Designing a minibinder against a glutamine amidotransferase

This site on a glutamine amidotransferase is built largely from loops, where small nonpolar patches lie among charged side chains and exposed backbone. A binder must cover those patches while giving partners to the polar groups it shields from water. All structures here are computed, as are the binding effects inferred from them; nothing is measured.

Target sequence: MTASLSAHALPVLILHTGDPNDTLRARHGGYGEQLRAAAGLAPEQAQIVPVFRGERPQAPSAYRAALITGSPAMVTDHEPWSEDTAQWLRTAAAAGLPMFGVCYGHQLLAYALGGEVGDNPAGREVGTQAITLTEAGLNDAMLQGMPEHFPAQTVHMQTLLRLTDGARVLARSAMDPHQLIRWTPTCYSAQFHPEFGAAFLREHLEYYAEPYGREGIDAQARAQAVGDTPQAATLLRRFLRTCAAA

Starting binder, a helical protein of 94 residues: MNANDLFSPGDPDSSAVAQFFRAFLIDQLRGALLGGIAGEEILARLQRIIDGYERLAREASPADAESKADYETHALVYRQAYRRFRELLRRARA

Each step mutates the working design, the best binder so far, and is compared with it.

Step 1. F21M replaces a ring in binder helix 1 that rests on target A174. Predicted binding is essentially unchanged, and F21 stays. Methionine covers the same alanine, suggesting that this contact does not require a ring.

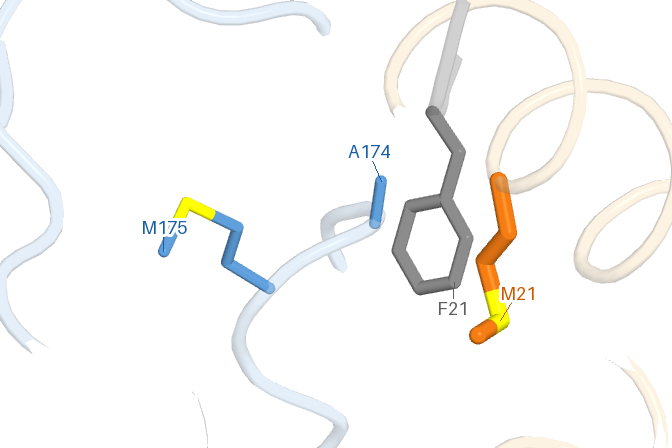
F21M beside target A174 and M175, with the old side chain gray, the new one orange and target residues blue. Throughout, dashed lines are the polar contacts of just the one model drawn; the text counts only contacts that most of the models share.

Step 2. D64H alters a binder loop residue that only grazes target L163. The mutation is expected to enhance affinity greatly and is kept. Histidine lies against target L163 and D165 and hydrogen-bonds to the backbone of A167, while binder S61 gains a hydrogen bond to D165. Better packing and removal of a negative charge near that aspartate probably both help.

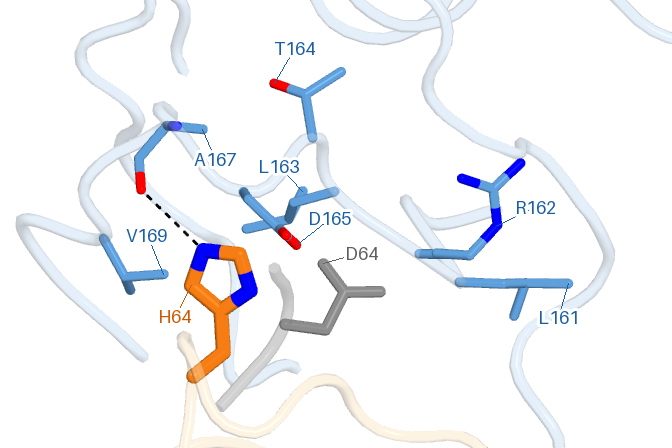
D64H with target L163, T164, D165 and A167.

Step 3. E66N removes a charge in helix 3 that just reaches target T134. The change is computed to be neutral and is dropped. Asparagine makes no lasting target contact, and there was apparently little to lose.

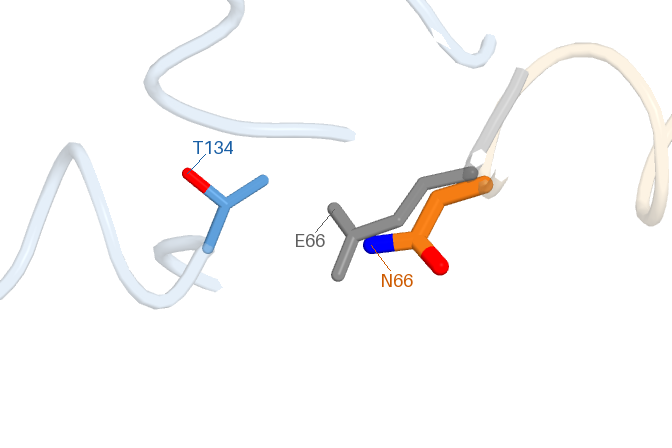
E66N near target T134.

Step 4. F24V shrinks a helix 1 residue lying against target M175 and R222. Expected affinity hardly moves, so F24 remains. Valine keeps only the M175 contact, while binder R45 gains a hydrogen bond to the backbone of target E215. Loss and gain may cancel.

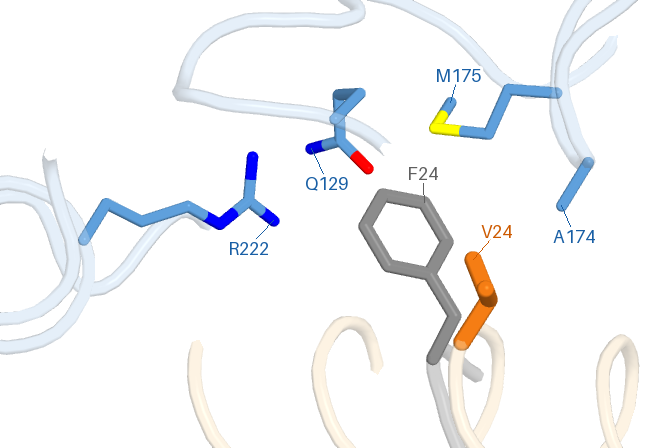
F24V with target A174, M175 and R222.

Step 5. Y53L and L56Y swap two side chains in helix 2. Y53 hydrogen-bonds to target N120 and covers P121 and A122; binder L56 touches target P121 and L161. The pair is predicted to impair binding severely and is discarded. L53 only brushes target P177, while Y56 bonds to the backbone of target L160 and meets L161, P177 and H178. The binder shifts, suggesting that the original fit depends on where the bulk sits.

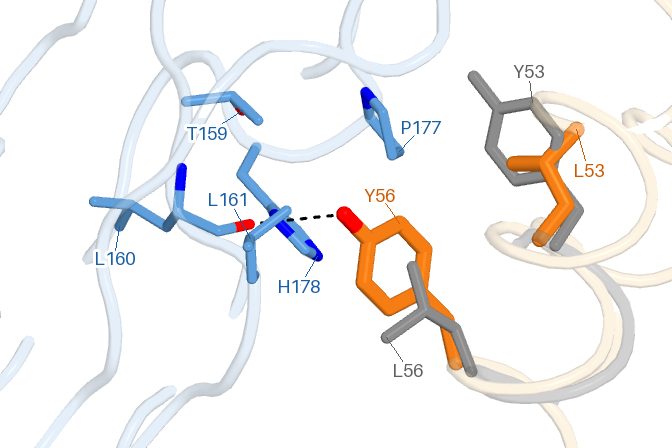
L56Y and Y53L near target L160, L161, P177 and H178, with the old binder overlaid on the new pose.

Step 6. Q28E in helix 1 accompanies S67H in helix 3. Q28 lightly touches several target residues, including A122 and R222, and S67 hydrogen-bonds to target H178. Together they are computed to be strongly unfavorable, and neither is kept. In a shifted pose, E28 forms a salt bridge with target R222 as binder D27 loses its own, and H67 meets target L163 instead of H178. Competition between acids or crowding at position 67 could be responsible.

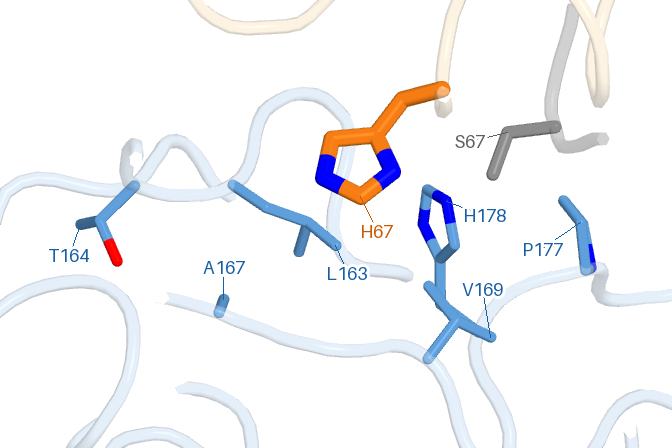
S67H with target L163, P177 and H178.

Step 7. F20E replaces a helix 1 ring on target A174, while D70F replaces a helix 3 acid that pairs with target R172 and touches P177. This combination is predicted to improve binding and becomes the working design. E20 makes only glancing contacts, but F70 spreads across target R172 and A174 through P177. That broad cover plausibly outweighs the lost salt bridge, although neither mutation is tested alone.

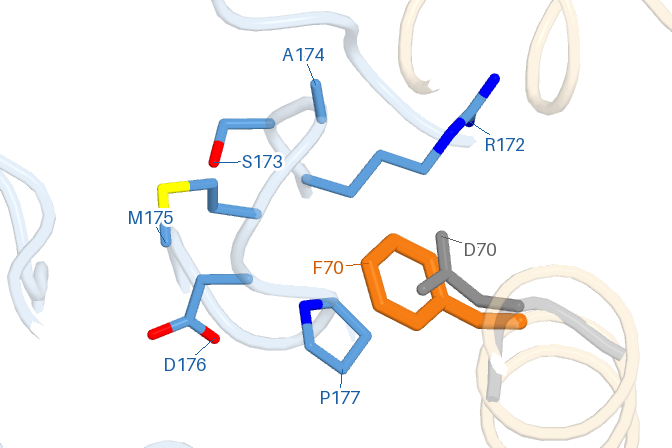
D70F beside target residues R172 through P177.

Step 8. F24V returns, with F24 now resting only on target M175. Here it is expected to enhance affinity and is carried forward. Valine retains that contact, while binder E20 settles on target A174 and binder L34 on target D218. With no R222 contact left to lose, a smaller side chain may let the helix seat better. A mutation's effect can depend on its neighbors.

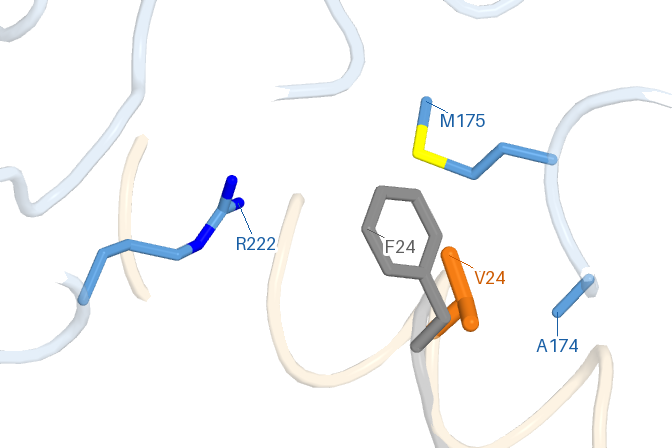
F24V near target A174, M175 and R222.

Step 9. F21Y and A63S each add a hydroxyl, one to the ring on target A174 and the other to a loop residue on target D165. No clear change in binding is predicted, and both are dropped. Each residue keeps its partner, and the hydroxyls appear to find no new one.

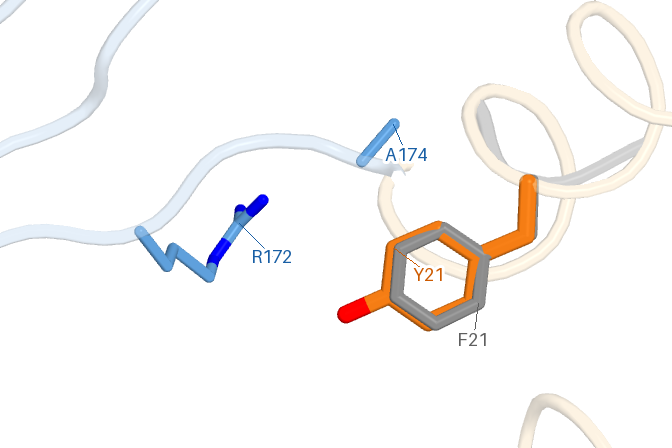
F21Y with target R172 and A174.

Step 10. E20D and A32K both alter helix 1. E20 now forms a salt bridge with target R172 and touches A174, while A32 shares a backbone hydrogen bond with target G216. The pair is expected to reduce affinity and is rejected. D20 loses the bridge, probably for lack of reach, and K32 touches G216 without the backbone bond. Either loss could matter.

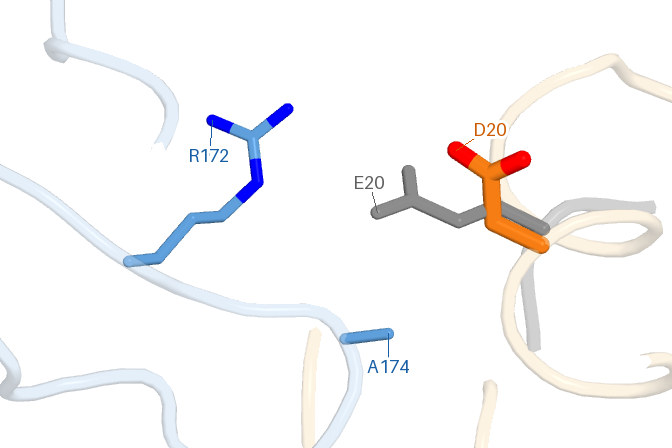
E20D with target R172 and A174.

Step 11. S67T adds a methyl group to the serine that hydrogen-bonds to target H178. The computed effect is negligible, so serine stays. Threonine preserves the bond, suggesting that either small hydroxyl side chain suits this spot.

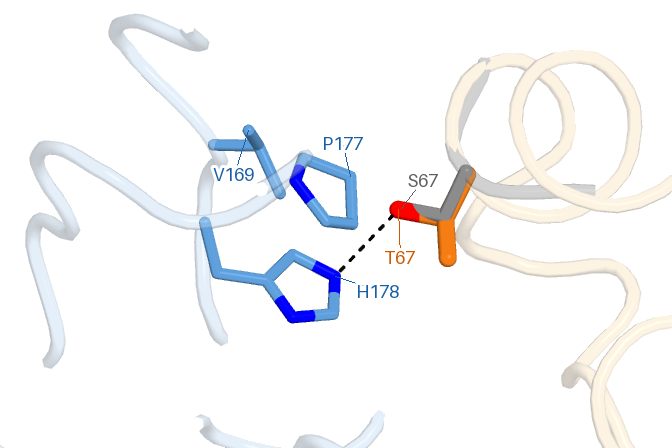
S67T among target V169, P177 and H178.

Step 12. L46Y changes a helix 2 residue with no persistent target contact. It is computed to be favorable and joins the working design. Tyrosine also makes no lasting contact, though binder E66 now rests on target T134. The contacts do not readily explain the gain.

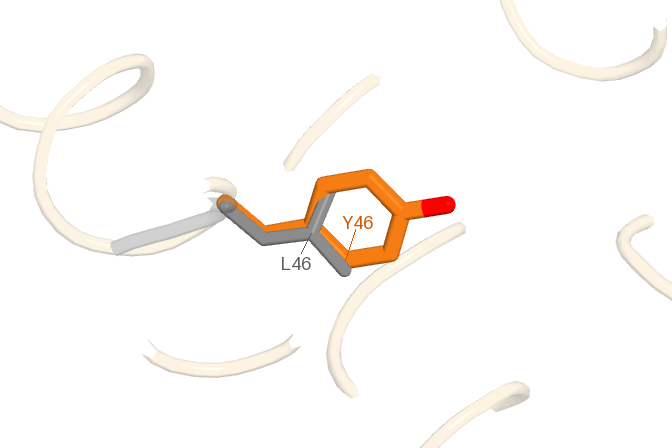
L46Y, with no target residue close enough to draw.

Step 13. S67T is tried again with Y46 present, the serine still bonded to target H178. Predicted affinity stays level, and the mutation is set aside. Threonine again keeps the bond, which probably accounts for the tolerance.

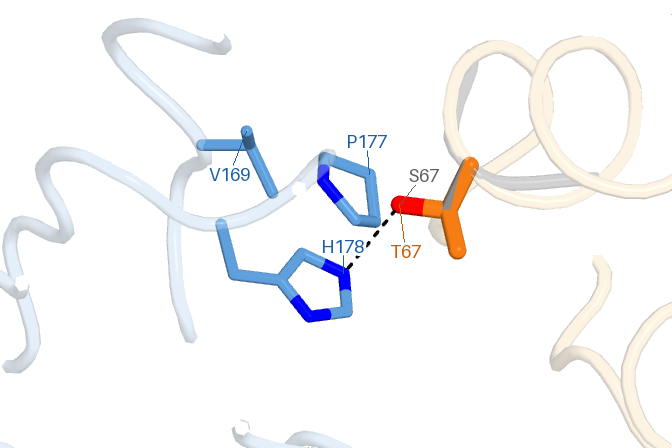
S67T beside target V169, P177 and H178.

Step 14. F21L puts an aliphatic side chain in place of the ring on target A174. Binding is predicted to be about the same, so F21 remains. Leucine scarcely reaches the alanine, implying that this contact contributes little.

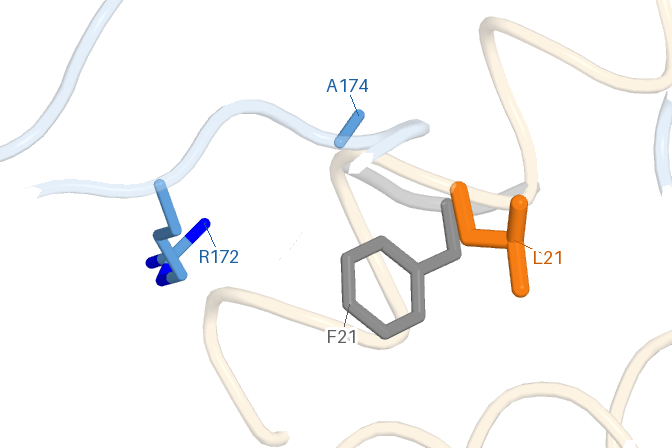
F21L near target R172 and A174.

Step 15. D27E lengthens the helix 1 acid paired with target R222. The mutation is computed to be neutral and is not kept. Glutamate holds no stable target contact, so the salt bridge seems dispensable, and its loss alone is unlikely to explain step 6.

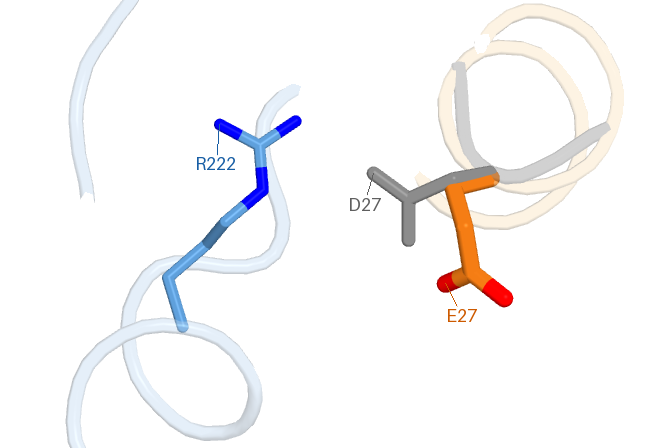
D27E near target R222.

The best design carries F20E, F24V, L46Y, D64H and D70F, and is predicted to bind far better than the start.

Final sequence: MNANDLFSPGDPDSSAVAQEFRAVLIDQLRGALLGGIAGEEILARYQRIIDGYERLAREASPAHAESKAFYETHALVYRQAYRRFRELLRRARA

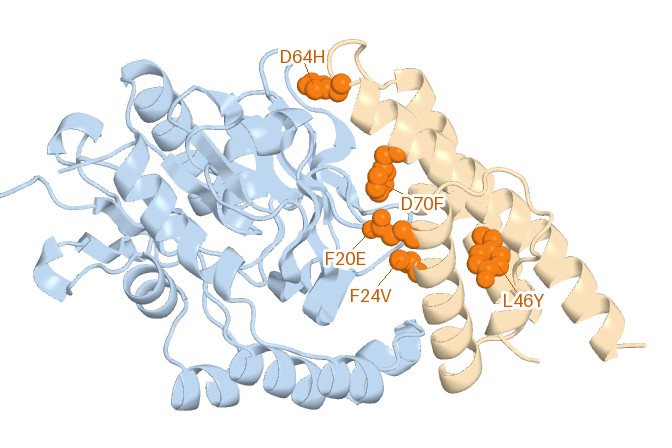
The final complex, with the target pale blue, the binder pale orange and side chains that differ from the start as orange spheres.

The predictions favor a binder that covers the target's loops and bonds to their backbone. The clearest preference is histidine over aspartate at binder position 64, against target L163 and D165. Phenylalanine at 70, across target R172 to P177, is favored together with glutamate at 20, which can reach R172. In that setting, compact valine at 24 suits target M175. Tyrosine at 46 is favored without a steady contact.

The models also support keeping binder Y53 and L56 over target P121, and a small hydroxyl side chain at 67 for target H178. Binder positions 21, 27, 63 and 66 tolerate the changes tried. The changes to avoid, each judged only as a pair, are swapping 53 and 56, combining an acid at 28 with histidine at 67, and shortening the acid at 20 while placing lysine at 32.